# Editing a nanobody against the endoribonuclease YbeY

The target is YbeY from Alphaproteobacteria: MSDDGPRPSPGNVPAGTALDIDVVRHDGAWAERGIGDAMVELAAHAALAVAPPLKDARYELTIVLTDDAEIGQLNRTWRGKDQPTNVLSFPAGDIPHGAEGAENAVHGGCVPLGDVVIAFETTEAEAAEKAITLPDHVSHLVVHGTLHLLGFDHLDDAEAEQMEGLERQALASLGISDPYADDDDPAADRGTDGKAGLAEIV

The starting nanobody is: EVQLVESGGGLVQTGDSLRLSCAASGSTARISGAAWFRQAPGKQRELVARVNAGGEANYADFAKVRFTISRDTAKQTVYLQMSSLRPEDTAVYYCAVLLRARVYWGQGTQVTVSS

Modelled complex:
């Protein structure tokens, strides 16, 4: 019986906190490449476990698996950027990780975190460039996008280091190697996201 | 099936105000984002304003002072209040709504500002 690496534990999440995850497939050859709902859900839970919201509630999260065409349209529409990107995060509101004022329970204690949208072709190309598996790269992007919805960002070096630390912890709990360990490449270095186009908040 | 119903456009004079409305129906899902775009004759479609689910709004430079985007979550409706209208604001105005990570577009409503 293999117990390869820690999995996110509900015990790291406050009692009475739940995360409802909706994985929605718009486009892209995700299933053919082994990207199933369970691994995506596990990555989202790993992010919540390392950065639990302060307020007990039922949180909602939508993860959209799509293609470069759709995410490019979203990027242009909502950020004014005329290019595809690997992942976009659409927060539902403020979800403070260290402050009061988590979005008040909207209806029956349900608090939407927002949407994470991931593009197939860009993600596949990045995984190939980094010589990592597509499932591992997808898991990283899900963790990254979910942390954005939880209120983390990478606007300066201190924020970037904090967010990257949480990403490493979440990915380690999934048995995934540190995605920032090989950032000795000058072309890939110094960005808080390691490459141009890692998730931006909308 | 999601449907967007835009209203409030029309012919007005320079200096007038207009309020555009965009009502989403056919889904109980929370609107994750909403935006107004406009397209003048011979020009590319451009962002006017957007608002996220939490009510934070962002505006194009030409709109920052004169226009206000808002929404009524109970009615699933998004508004664009336009004040101090000018002839260069003449355009077809389009509502865009993000529901469950999919963008829906309205058919557009004409706003014409005469001098």

Residues are numbered sequentially along each chain, not by an antibody scheme. All structures here are modelled, and every verdict on binding is a prediction drawn from them rather than a measurement.

The site on YbeY combines a helix carrying T77 and W78, strands carrying V64, F90 and the acidic D115, and nearby loops. The binder's A35, framework F37 and CDR2 R50 lie against the helix. In CDR3, L98 rests on target W78 and F90, A101 meets target V64 and D115, and R100 pairs with target D22. Each design is made from the template, the best sequence so far.

## Design 1: R to Y at position 30, A to D at position 53

The binder's R30, in CDR1, rests on target P112, and A53, in CDR2, on target A92. Replacing both scores below the template. No reliable pose emerges, so contacts cannot say which edit is responsible.

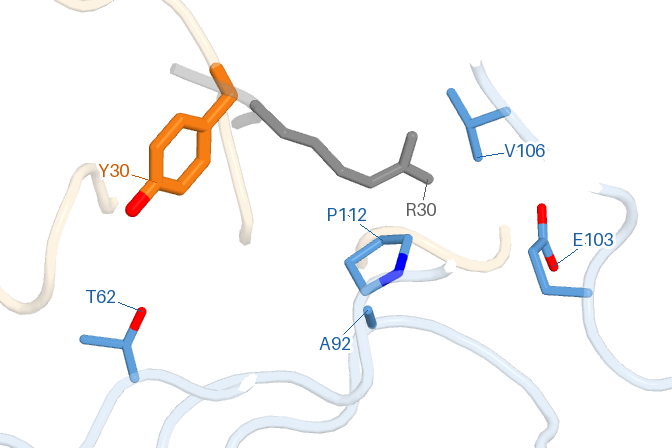
R to Y at position 30, overlaid on the earlier pose, with the old side chain gray, the new one orange, and target residues including A92 and P112 blue. Dashes in these pictures mark polar contacts in a single prediction; the text goes by what most predictions agree on, which may be fewer bonds.

## Design 2: S to R at position 32, A to V at position 35

In CDR1, S32 only grazes target P91 and D115, while A35 sits against target W78. Predicted affinity is about unchanged, and the template stays. R32 makes a salt bridge to target D115 and lies along F90 and A92, while V35 still meets the tryptophan. Either both edits are neutral or one offsets the other.

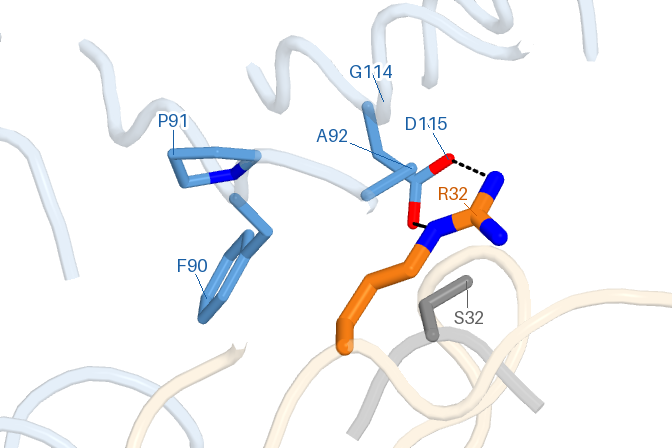
S to R at position 32, beside target F90, A92 and D115.

## Design 3: S to R at position 32

Here S32, with its faint contact to target P91 and D115, is replaced alone. The edit is expected to help, and R32 enters the template. Its charged tip pairs with target D115, and the side chain covers target F90, A92 and G114, a reach serine lacks. By comparison, V35 seems to have cancelled this gain, perhaps because a branched side chain fits poorly against target W78.

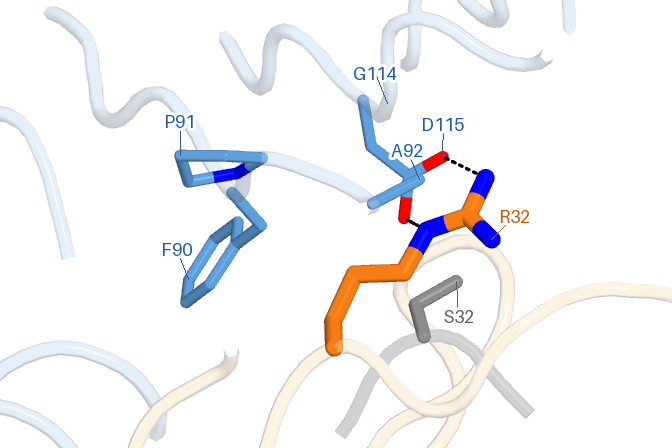
S to R at position 32, with target F90, A92, G114 and D115.

## Design 4: A to D at position 53

The methyl group of binder A53 touches target A92. With aspartate there, predicted affinity decreases sharply. The complex cannot be placed with confidence, but a carboxylate would probably be costly to strip of water at this small nonpolar contact.

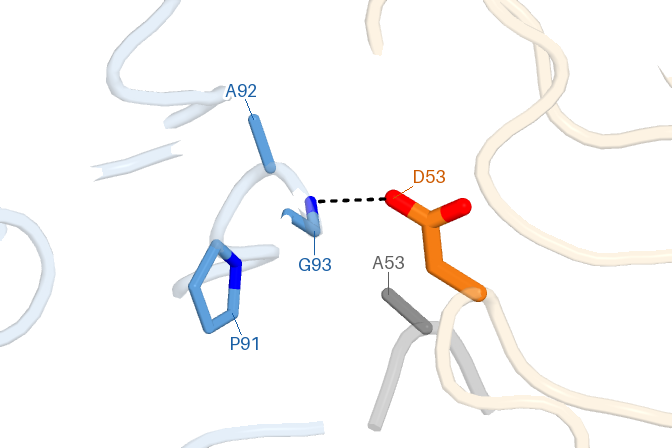
A to D at position 53, near target P91, A92 and G93.

## Design 5: R to I at position 32, A to T at position 53

Binder R32 holds the salt bridge to target D115, and both it and A53 touch target A92. This design scores far below the template and has no trustworthy pose. Isoleucine cannot pair with an acid, and threonine may crowd the target loop, but the two effects cannot be separated.

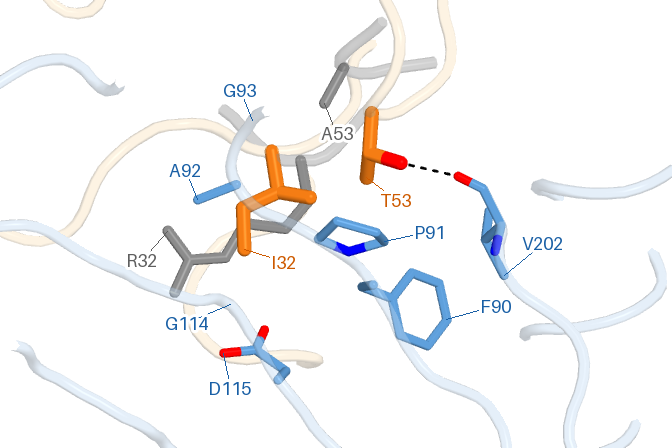
R to I at position 32 and A to T at position 53, with target F90, A92 and D115.

## Design 6: R to Y at position 30

In the current template, R30 lies against target A92 and P112 and hydrogen-bonds to the backbone of target A105. Predicted affinity increases greatly with tyrosine, which is carried forward.

Y30 hydrogen-bonds to target E60, and CDR3 resettles. Binder R100 trades its salt bridge with E60 for contact with target T62. Binder A101 gains target V117 while losing its backbone bond to D115, and R102 pairs with target E70. The benefit may come from this wider reseating as much as from the new hydrogen bond.

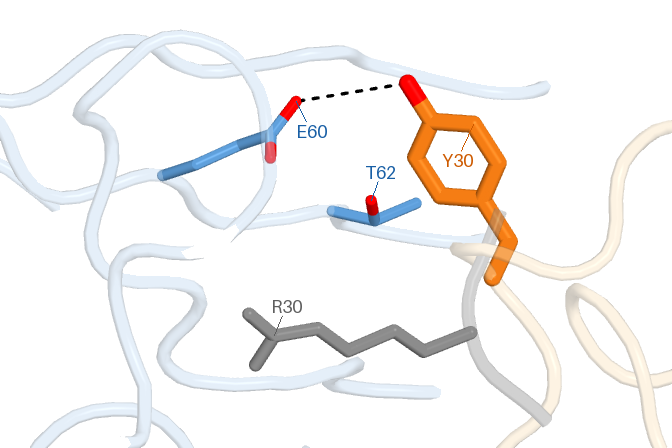
R to Y at position 30 by target E60 and T62, with the old binder overlaid on the new pose.

## Design 7: R to M at position 32, V to I at position 103

Binder R32 pairs with target D115, while V103, in CDR3, just brushes target W78. Together the edits are expected to hurt badly. M32 keeps much of the packing around target F90, and I103 reaches target Q73, L74 and T77. However, the salt bridge is gone, as is the bond from Y30 to target E60, and the added packing apparently does not compensate.

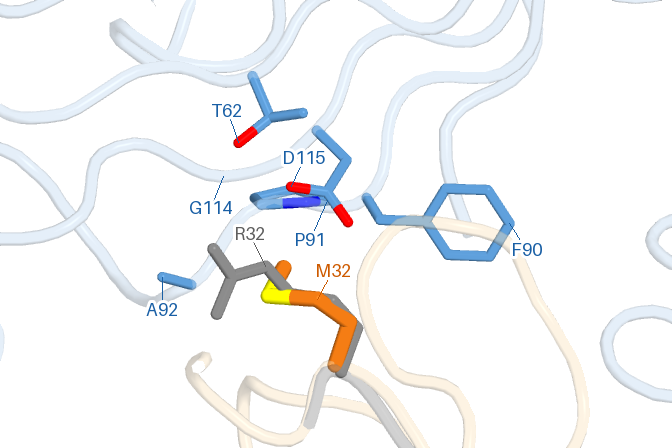
R to M at position 32, among target F90, P91, A92 and D115.

## Design 8: Y to I at position 30, R to K at position 102

Y30 bonds to target E60, and R102 lies on target H26 while pairing with E70. The edited binder scores below the template. I30 rests on target P112, and K102 hardly reaches target H26 and makes no salt bridge despite its charge. Either lost polar link could account for the decline.

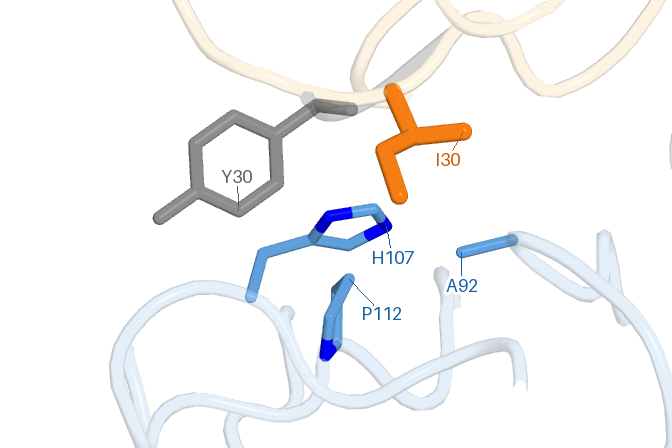
Y to I at position 30 near target A92, H107 and P112, with the old binder overlaid on the new pose.

## Design 9: G to M at position 33

G33, in CDR1, makes only glancing contact with target W78. Methionine decreases predicted affinity. It does fill the space by target W78, F90 and V202, but Y30 loses its bond to target E60 and R50 its bond to the backbone of target T77. The bulk probably shifts the binder without supplying a polar contact in return.

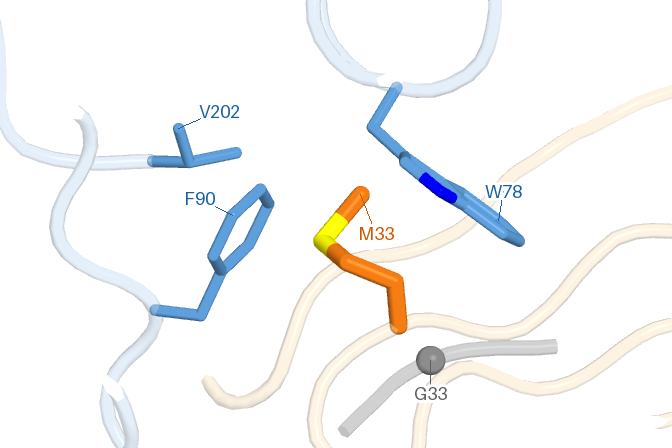
G to M at position 33, with target W78, F90 and V202.

## Design 10: R to S at position 32

Binder R32 spans target F90, A92, G114 and D115. Restoring the original serine scores far below the template. Of those partners S32 keeps only F90, and Y30 leaves target E60 for A92 and P112. In this setting the arginine appears both to grip the target and to steady its neighbors.

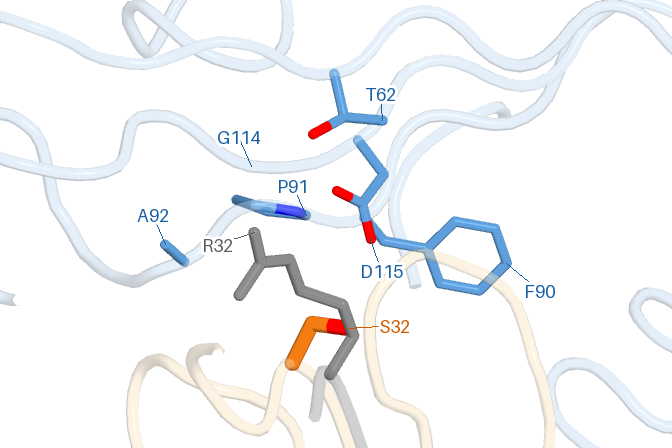
R to S at position 32, facing target F90, A92, G114 and D115.

## Design 11: V to I at position 97, R to S at position 102

In CDR3, V97 scarcely meets target W78, whereas R102 engages target H26 and E70. A large decrease in predicted affinity follows. I97 finds no stable partner, S102 loses the salt bridge, and Y30 again releases target E60. Shortening R102 is a plausible cause, though I97 could also disturb the loop from within.

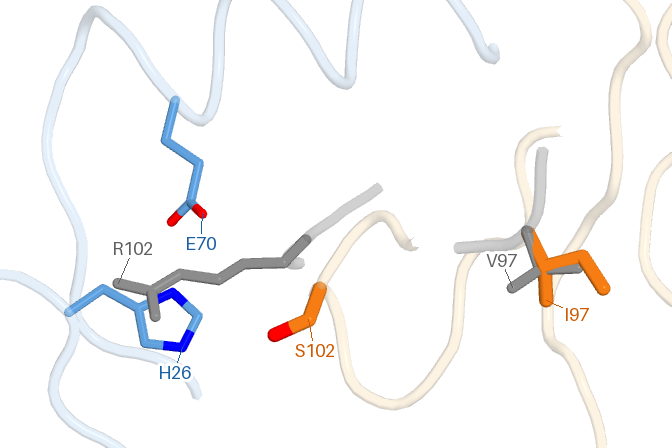
R to S at position 102 and V to I at position 97, with target H26 and E70.

## Design 12: L to F at position 98, R to G at position 102

Binder L98 sits on target W78 and F90, and R102 on target H26 and E70. This pair is expected to hurt considerably. F98 extends its contacts to target L74 and D115, but G102 holds nothing steadily, and A101 leaves target V64. Glycine removes a salt bridge and may loosen CDR3, which could mask whatever the ring contributes.

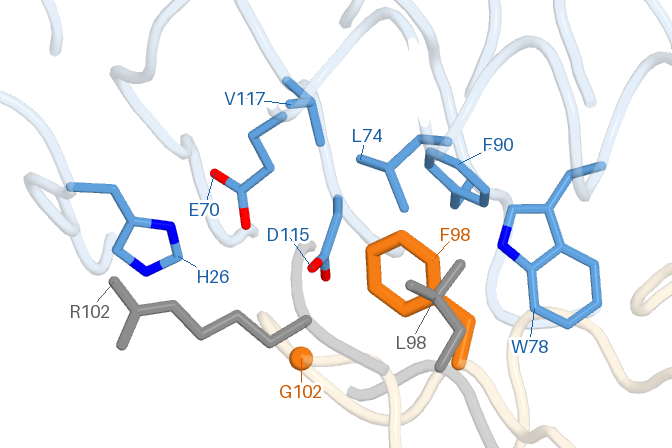
L to F at position 98 and R to G at position 102, with target H26, E70, W78 and F90.

## Design 13: R to Y at position 50, G to S at position 54

In CDR2, R50 bonds to the backbone of target T77 and lies along W78 and R79, while G54 skims target G93 and D94. The result scores below the template. Y50 touches target W78 and V202 without that backbone bond, and S54 bonds to the backbone of target G93. Arginine may better suit the exposed carbonyls at the helix end, although neither edit is tested alone.

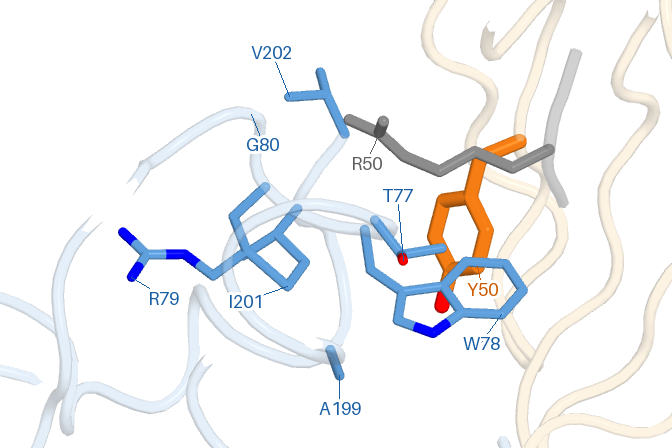
R to Y at position 50, beside target T77, W78, R79 and V202.

## Design 14: G to Q at position 33, L to Y at position 98

Binder G33 is barely within reach of target W78, and L98 contacts both that ring and target F90. Predicted affinity increases, and both edits join the template.

Q33 lies against target W78, F90 and V202, as methionine did, but also hydrogen-bonds to the V202 backbone. Y98 adds target L74 and a hydrogen bond to D115. Y30 gives up target E60, which pairs with R100 again. Filling space while making hydrogen bonds probably helps, but the credit belongs to the pair.

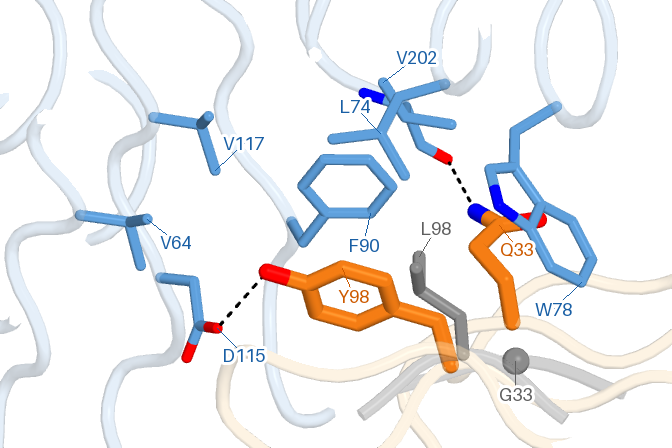
L to Y at position 98 and G to Q at position 33, with target L74, W78, F90, D115 and V202.

## Design 15: A to L at position 101

Binder A101 bonds through its backbone to target D115. Leucine scores far below the template. It touches target V24, T62, V64 and D115, yet R100 loses its salt bridge to target D22, R32 leaves target G114, and R50 leaves target R79. The larger side chain likely props the binder away from the strands.

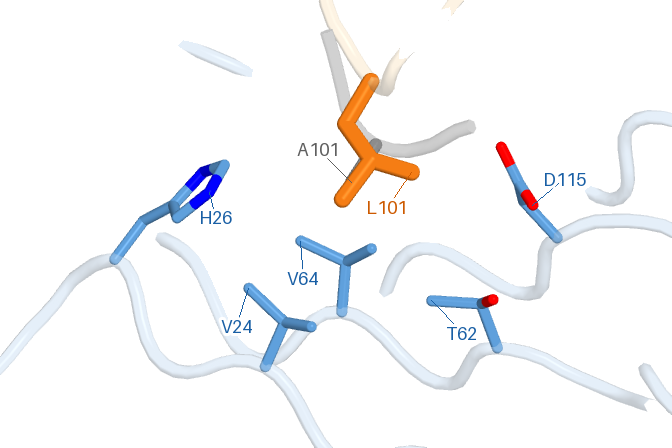
A to L at position 101, against target V24, T62, V64 and D115.

## Design 16: G to R at position 54

Binder G54 lightly brushes target D94. With arginine the design scores about level with the template, so glycine stays. R54 reaches target P91 but forms no salt bridge, and such a peripheral contact probably adds little.

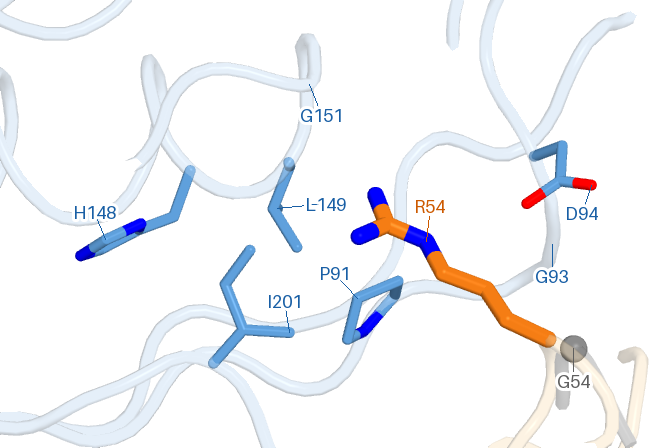
G to R at position 54, near target P91, G93 and D94.

## Design 17: R to A at position 32, Y to F at position 98

Both binder residues engage target F90 and D115, with R32 holding the acid by a salt bridge and Y98 by a hydrogen bond. The edits are expected to help, and this design becomes the template.

A32 touches only target A92, while F98 keeps the ring's packing and adds target V117. Q33 moves its hydrogen bond to the backbone of target P91, S27 meets target H107, and R50 bonds to the backbone of target R79. Earlier designs that removed R32 fared badly, so the contacts explain this only partly. Perhaps Q33 and an aromatic residue at 98 now cover enough of this patch to make arginine dispensable.

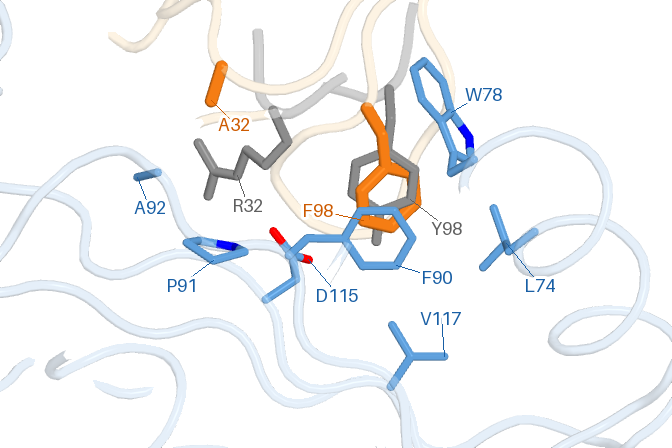
Y to F at position 98 and R to A at position 32, with target W78, F90, A92, D115 and V117.

## The final design and what YbeY wants

Design 17 is the best overall and scores far above the start. It differs by R to Y at position 30, S to A at position 32, G to Q at position 33 and L to F at position 98.

Its sequence is: EVQLVESGGGLVQTGDSLRLSCAASGSTAYIAQAAWFRQAPGKQRELVARVNAGGEANYADFAKVRFTISRDTAKQTVYLQMSSLRPEDTAVYYCAVFLRARVYWGQGTQVTVSS

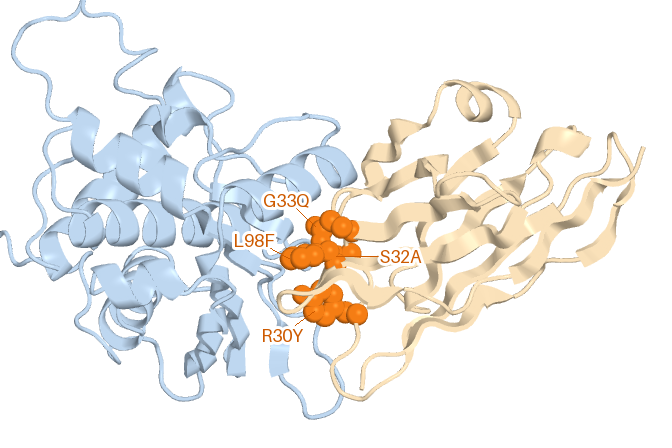
The final complex, with YbeY pale blue, the nanobody pale orange, and side chains that differ from the start as orange spheres.

The predictions favor a binder that covers target W78 and F90, here with an aromatic ring at 98 alongside a glutamine at 33 that both packs and bonds to backbone. Around this core, binder R50 holds the helix end and R100 pairs with target E60. Tyrosine is preferred at 30, although its bond to E60 does not persist and it ends up against target A92 and P112. Position 32 depends on context: arginine is favored beside G33 and L98, while alanine serves with Q33 and F98.

The predictions also favor keeping alanine at binder positions 53 and 101, and probably 35. They argue against an acid at 53, leucine's bulk at 101 and methionine at 33. Replacing R50 or R102 looks risky too, though each was changed only alongside another edit. On this surface, a side chain that adds contacts is often expected to hurt when it costs polar links elsewhere.